# Fitting a minibinder to an integration host factor-like protein

The target, an integration host factor-like helix-two turn-helix domain-containing protein from Micrococcales, poses a mixed chemical problem. Its binding site sets long, positively charged arginine and lysine side chains beside a helix rich in small alanines, so a binder must accommodate both charge and nonpolar surface.

Target sequence, possibly one domain of the protein: MSLPALTAEQRQDAARAAVEARLRRAEVKQAVSEGRMSIGEVLAVARTDEAVAKLRVTTLLECLPGIGPVRAGRLVDELGIAPSRRLRGLGVHQSERLARRCAEGVR

Starting binder, 69 residues: SLDDEIDLYLDIAEFILKKYPDLSKKTVRRARRRLRIVYYNPGGGPSEAFEIAKQALTILYKALAKQQQ

The two are predicted to dock like this:
Amino acid sequence: MSLPALTAEQRQDAARAAVEARLRRAEVKQAVSEGRMSIGEVLAVARTDEAVAKLRVTTLLECLPGIGPVRAGRLVDELGIAPSRRLRGLGVHQSERLARRCAEGVR
Amino acid sequence: SLDDEIDLYLDIAEFILKKYPDLSKKTVRRARRRLRIVYYNPGGGPSEAFEIAKQALTILYKALAKQQQ
Repeated sequence: MSLPALTAEQRQDAARAAVEARLRRAEVKQAVSEGRMSIGEVLAVARTDEAVAKLRVTTLLECLPGIGPVRAGRLVDELGIAPSRRLRGLGVHQSERLARRCAEGVR
Repeated sequence: SLDDEIDLYLDIAEFILKKYPDLSKKTVRRARRRLRIVYYNPGGGPSEAFEIAKQALTILYKALAKQQQ
């Protein structure tokens, strides 16, 4: 993407903000993969954390031990969640069902 | 990857909206409408989400270009 309209400083600021958001998402993904955060806890954080809210639901589910793209895809399909849905886009009922389903154990 | 590019576009778009609060209300509404679709669209695939995120960022870039002329 060309940025002819932005000064060098503006481009650097935008890049810095993107790196910070990416690092924040990486922290949360690692916490889930290590069992330090549940899916329900991530969904709660996403309500106030812009970087976390942008996570794809399937990306988050793939952080769970033993859950690959196929199983993550099946789970979102089971819950009626679009494959491209991000955490910010989940309705209250979808969020509750997702958290509950993950707490029961994903097969 | 396409997911990484979508994330980047979203991150930049939100940054611009936060950094430049004096963009016209029309510009902000047009960009945010597209960002909302990317976040909430239940039937869209990754390619559709990418194009919509790109549209949002393009709207913001064009507005910044005009503001700085």

All structures here are predictions, and every change in binding is computed from them rather than measured. Each mutant is built on the current lead, the best design so far, and compared with it.

## The basic patch and the alanine-rich helix

The first mutant puts arginine in place of Tyr39, on the binder's second helix, where the ring lies against the target's Lys54, Arg86 and Arg88. It ranks lower and is dropped. No reliable bound arrangement emerges, plausibly because those three positive residues repel another positive charge.

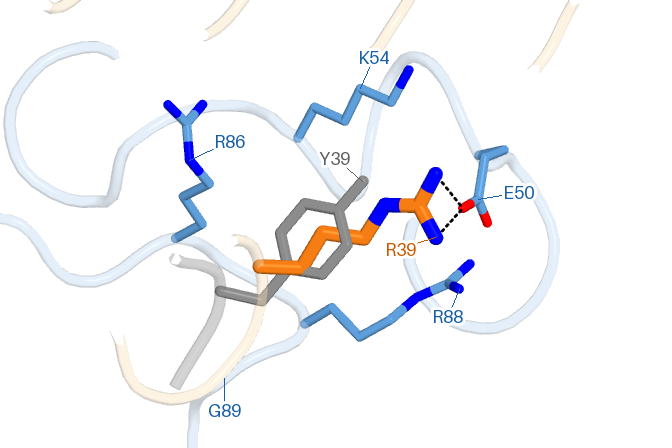
Arginine in place of Tyr39 near the target's Lys54, Arg86 and Arg88, with the old side chain gray, the new one orange and target residues blue. Dashes in these pictures mark polar contacts in a single prediction; some don't hold up in repeat predictions, and the text doesn't count them.

On the binder's first helix, Phe15 covers the target's Asp13, Ala14 and Ala17. With isoleucine in place of Phe15, the design ranks lower and its placement becomes uncertain. Isoleucine is hydrophobic too, but its short, branched shape may not span this surface as a flat ring does.

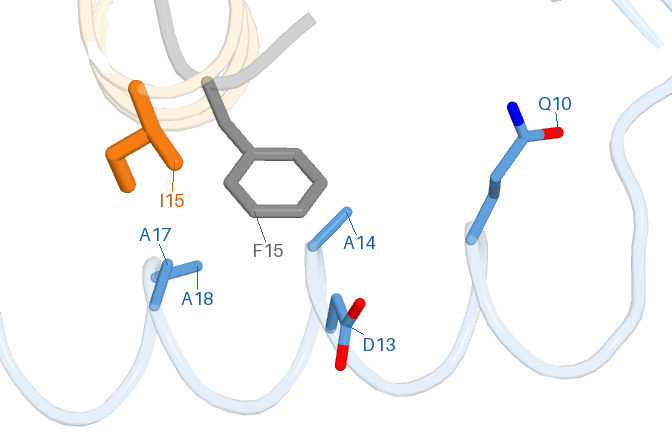
Isoleucine in place of Phe15, with the target's Asp13, Ala14 and Ala17.

Next comes glutamine in place of Phe15, facing the same three residues. This also ranks lower, so phenylalanine stays. The complex is again poorly defined, and a flexible, polar amide is probably a weak substitute for a ring over alanine methyl groups.

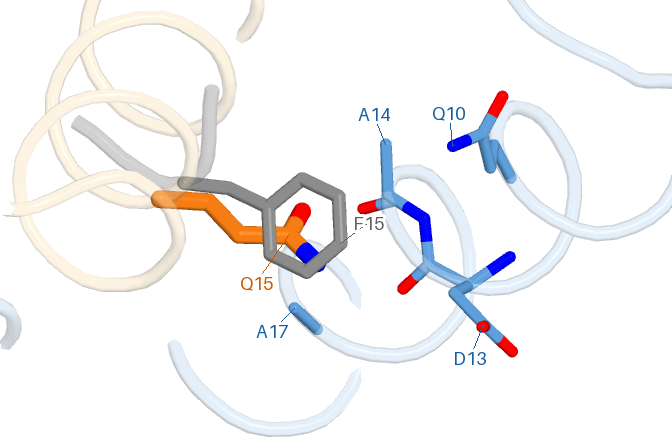
Glutamine in place of Phe15, beside the target's Asp13, Ala14 and Ala17.

## The first helix and its acidic residues

The binder's Tyr9 rests against Met1, at the very start of the target chain. Glutamate in place of Tyr9 ranks far higher and becomes the current lead. Glu9 has no consistent target partner, so contacts do not explain the gain. Extra negative charge may simply suit a basic target.

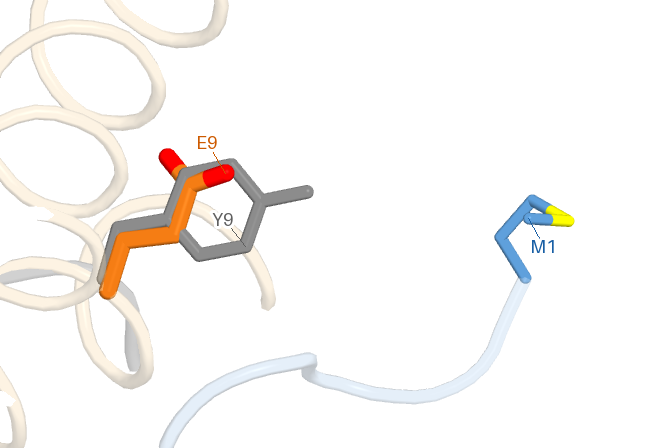
Glutamate in place of Tyr9, near the target's Met1.

Glutamine in place of Asp11 changes a residue that touches the target's Ala18 and Ala21 and forms salt bridges with its Arg25 and Lys54. The mutant ranks far lower and is discarded. It has no dependable docked position, suggesting that a longer, neutral amide cannot stand in for the compact carboxylate.

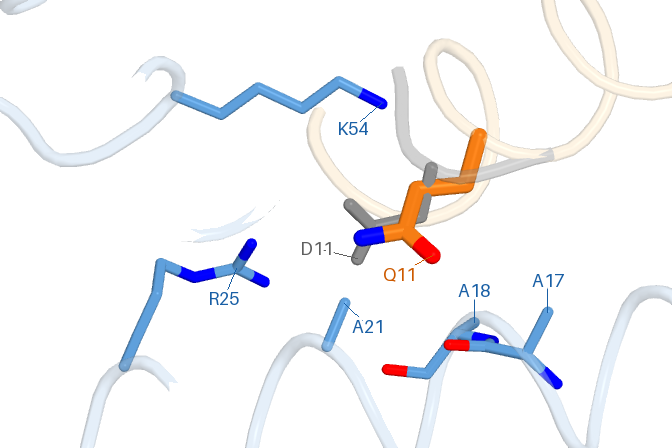
Glutamine in place of Asp11, among the target's Ala18, Ala21, Arg25 and Lys54.

The binder's Asp4 only grazes the target's Arg22. Glycine in place of Asp4 ranks lower and is not kept. Gly4 makes no lasting contact, although the binder's Tyr40 and Asn41 gain contacts with the target's Gly89 and Ala82, respectively. Lost negative charge or a floppier helix could be responsible.

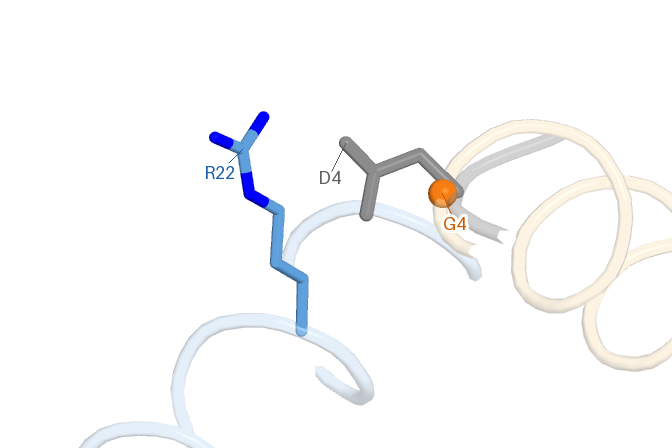
Glycine in place of Asp4, near the target's Arg22.

## The edges of the site

At the end of the binder's second helix, Tyr40 leans on the target's Arg85 and shares a backbone hydrogen bond with it. Arginine in place of Tyr40 ranks about the same, leaving the current lead unchanged. Arg40 keeps the bond and touches the target's Gly89. A bond involving backbone may care little about this side chain.

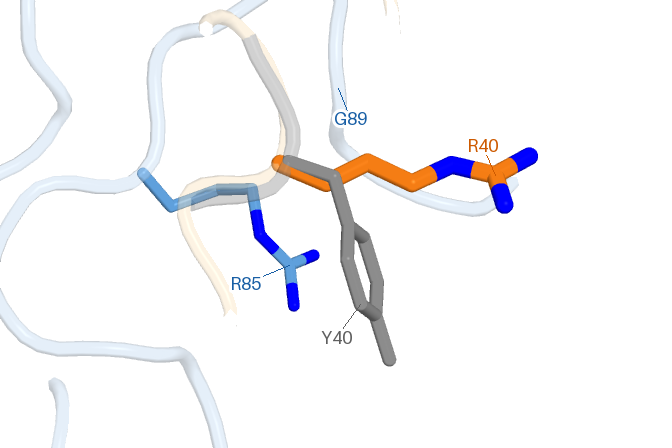
Arginine in place of Tyr40, with the target's Arg85 and Gly89.

On the binder's third helix, Gln68 hydrogen-bonds to the target's Gln10. Asparagine in place of Gln68 ranks higher and is carried forward. The bond survives, and the binder's Leu64 gains contact with the target's Leu6. The shorter amide may let the helix settle closer.

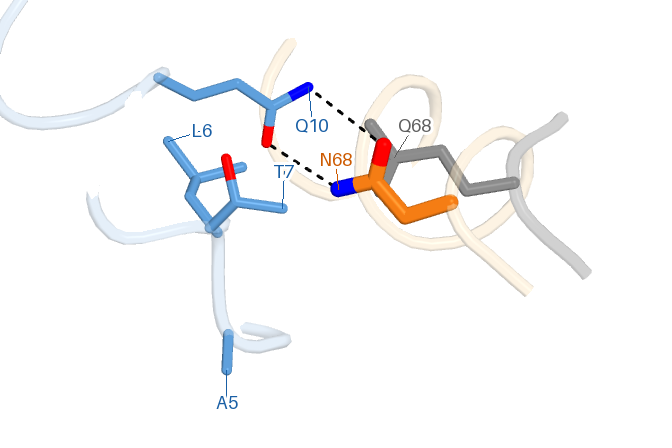
Asparagine in place of Gln68, near the target's Ala5, Leu6, Thr7 and Gln10.

## The middle of the interface and its neighbors

Aspartate in place of Leu10 alters a first-helix residue nestled against the target's Lys54 and Arg86. Down goes the ranking, by a large margin, and leucine stays. The binder finds no convincing placement. Lysine and arginine have long hydrocarbon stems, and leucine probably serves to cover these, which a short acid cannot do.

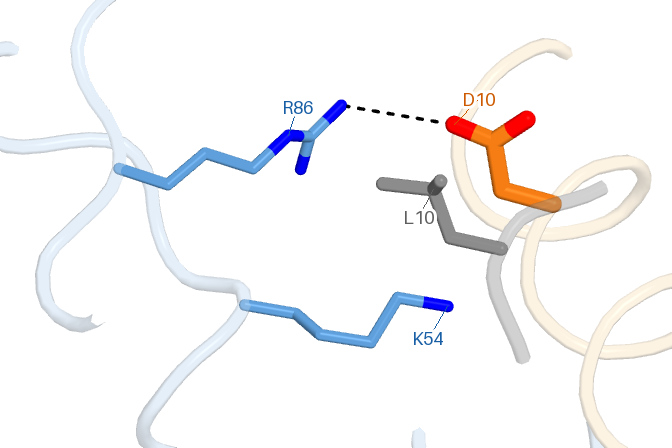
Aspartate in place of Leu10, beside the target's Lys54 and Arg86.

The next mutant combines methionine in place of Phe15, over the target's Asp13, Ala14 and Ala17, with tyrosine in place of Asn68, the partner of its Gln10. The pair ranks far lower and is rejected. Met15 touches the same three residues, but Tyr68 loses the hydrogen bond. The binder's Asp11 and Leu64 also lose the target's Ala18 and Leu6, respectively, despite new contacts elsewhere. Either mutation, or both, could be responsible.

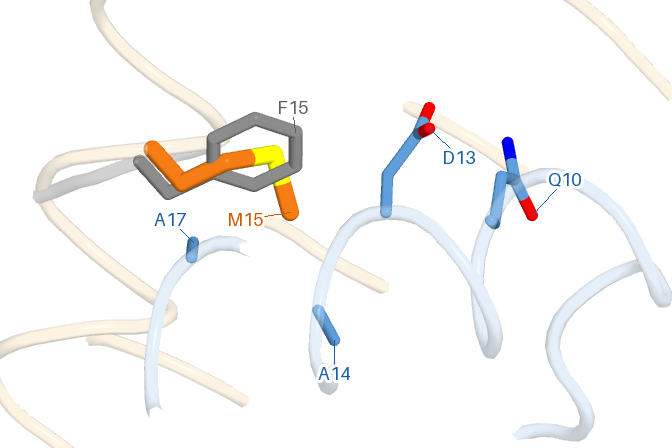
Methionine in place of Phe15, with the target's Gln10, Asp13, Ala14 and Ala17.

Another pair puts aspartate in place of Tyr39 and arginine in place of Tyr40. The first tyrosine contacts the target's Lys54, Arg86 and Arg88, with a backbone-to-backbone hydrogen bond to Arg86, and the second contacts its Arg85. Ranking higher, this mutant becomes the current lead.

Both backbone bonds persist, and Asp39 forms a salt bridge with the target's Lys54. That lysine also gains the binder's Glu14 as a partner while losing Asp11, and the binder's Asp7 adds a bridge to the target's Arg56. Since Arg40 alone made little difference earlier, Asp39 is the likelier contributor, bringing negative charge where positive charge fared poorly.

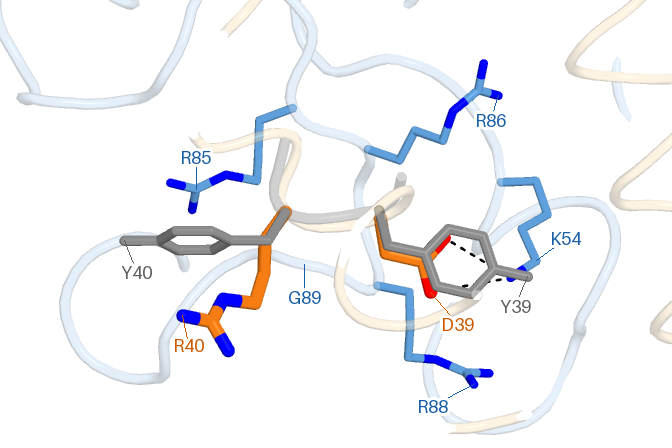
Aspartate in place of Tyr39 and arginine in place of Tyr40, with the target's Lys54, Arg85, Arg86 and Arg88.

The binder's Asp7 now bridges to the target's Arg56 and Arg86, while Asp11 pairs with its Arg25 beside Ala18 and Ala21. Glutamate in place of Asp7, together with glutamine in place of Asp11, ranks far lower, and neither is kept. The binding mode is unresolved. Gln11 was already very costly alone, so this says little about Glu7.

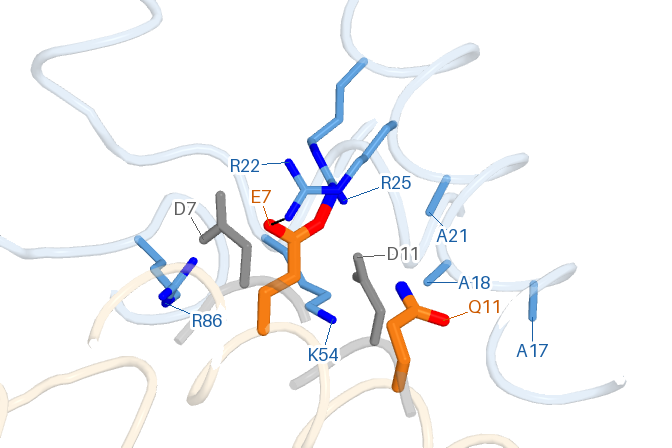
Glutamate in place of Asp7 and glutamine in place of Asp11, near the target's Arg25, Lys54 and Arg86.

Tryptophan in place of Asp11 brings a large ring to that same spot by the target's Ala18, Ala21 and Arg25. The result ranks far lower and is set aside, with no trustworthy complex predicted. Like glutamine, tryptophan is uncharged and larger than aspartate, so lost charge and crowding may both matter.

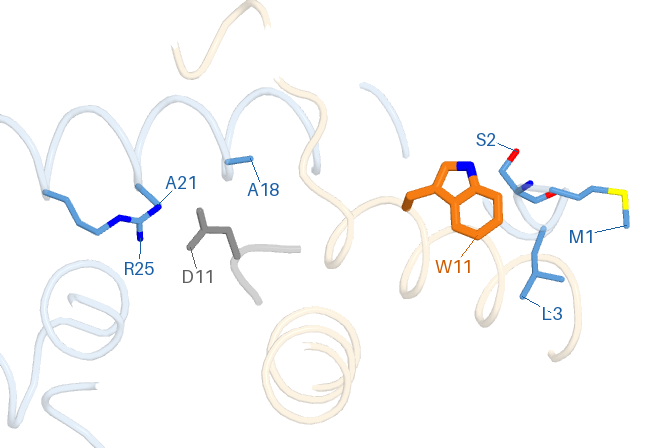
Tryptophan in place of Asp11, laid onto the earlier design's pose, with the target's Ala18, Ala21 and Arg25.

## The loop and the flanking helices

In the loop after the binder's second helix, Asn41 sits against the target's Ser84. Glycine in place of Asn41 ranks higher and joins the current lead. Gly41 merely brushes the target's Ala82, Ser84 and Arg85, and the binder's Arg40 loses touch with the target's Gly89. Contacts offer little explanation, but glycine may ease the turn out of the helix.

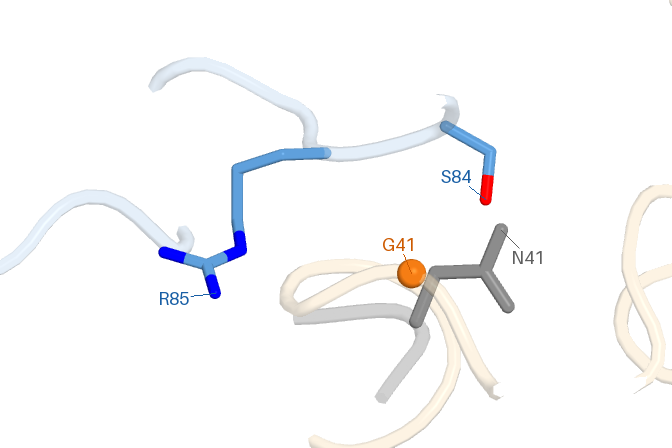
Glycine in place of Asn41, beside the target's Ser84 and Arg85.

Methionine in place of Tyr61 changes a third-helix residue that meets the target's Leu6. The ranking hardly moves, and tyrosine is retained. Met61 reaches the target's Leu3, Ala5 and Leu6, while the binder's Leu8 gains the target's Met1 and Leu10 loses its Lys54. These shifts may cancel out.

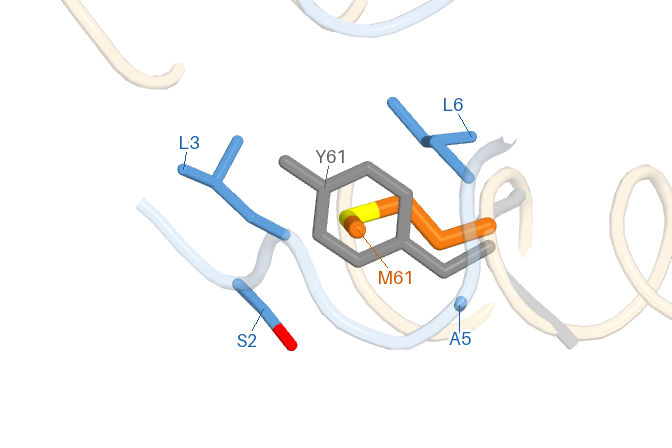
Methionine in place of Tyr61, with the target's Leu3, Ala5 and Leu6.

Valine in place of Phe15 returns to the surface formed by the target's Asp13, Ala14 and Ala17. This mutant ranks far lower and is dropped. Of the three, Val15 reaches only Ala17. The binder's Glu14 switches from the target's Lys54 to Arg88, and Lys19 pairs with the target's Asp13. As with isoleucine, a short, branched side chain seems unable to do the ring's job.

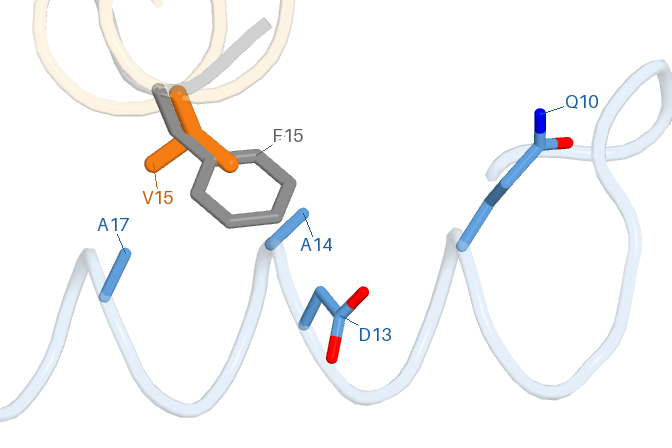
Valine in place of Phe15, facing the target's Asp13, Ala14 and Ala17.

## What this target wants from a binder

The best design carries Glu9, Asp39, Arg40, Gly41 and Asn68. It ranks far higher than the start, and its interface is predicted with confidence.

Final binder: SLDDEIDLELDIAEFILKKYPDLSKKTVRRARRRLRIVDRGPGGGPSEAFEIAKQALTILYKALAKQNQ

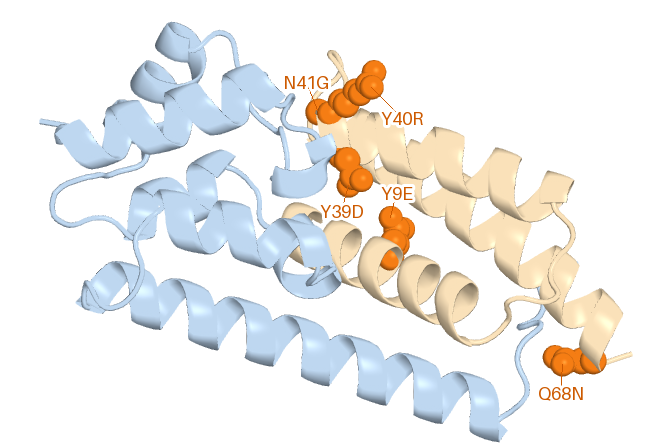
The final complex, with the target pale blue, the binder pale orange and side chains that differ from the start as orange spheres.

The predictions favor acids aimed at the target's positive charges: the binder's Asp11 at Arg25, and its Asp39 and Glu14 at Lys54. The binder's Asp3 and Asp7 add bridges to the target's Arg56 and Arg86, though neither is mutated alone. Among these acids, binder position 10 prefers leucine against the lysine and arginine stems, and position 15 prefers phenylalanine over the alanines.

At the binder's edges, the predictions favor a short amide at 68 for the target's Gln10, glycine at 41 and glutamate at 9, while positions 40 and 61 tolerate the alternatives tried. They argue against positive charge at 39, larger neutral residues at 11, branched or polar replacements at 15, glycine at 4, and an acid at 10, even with basic residues so close.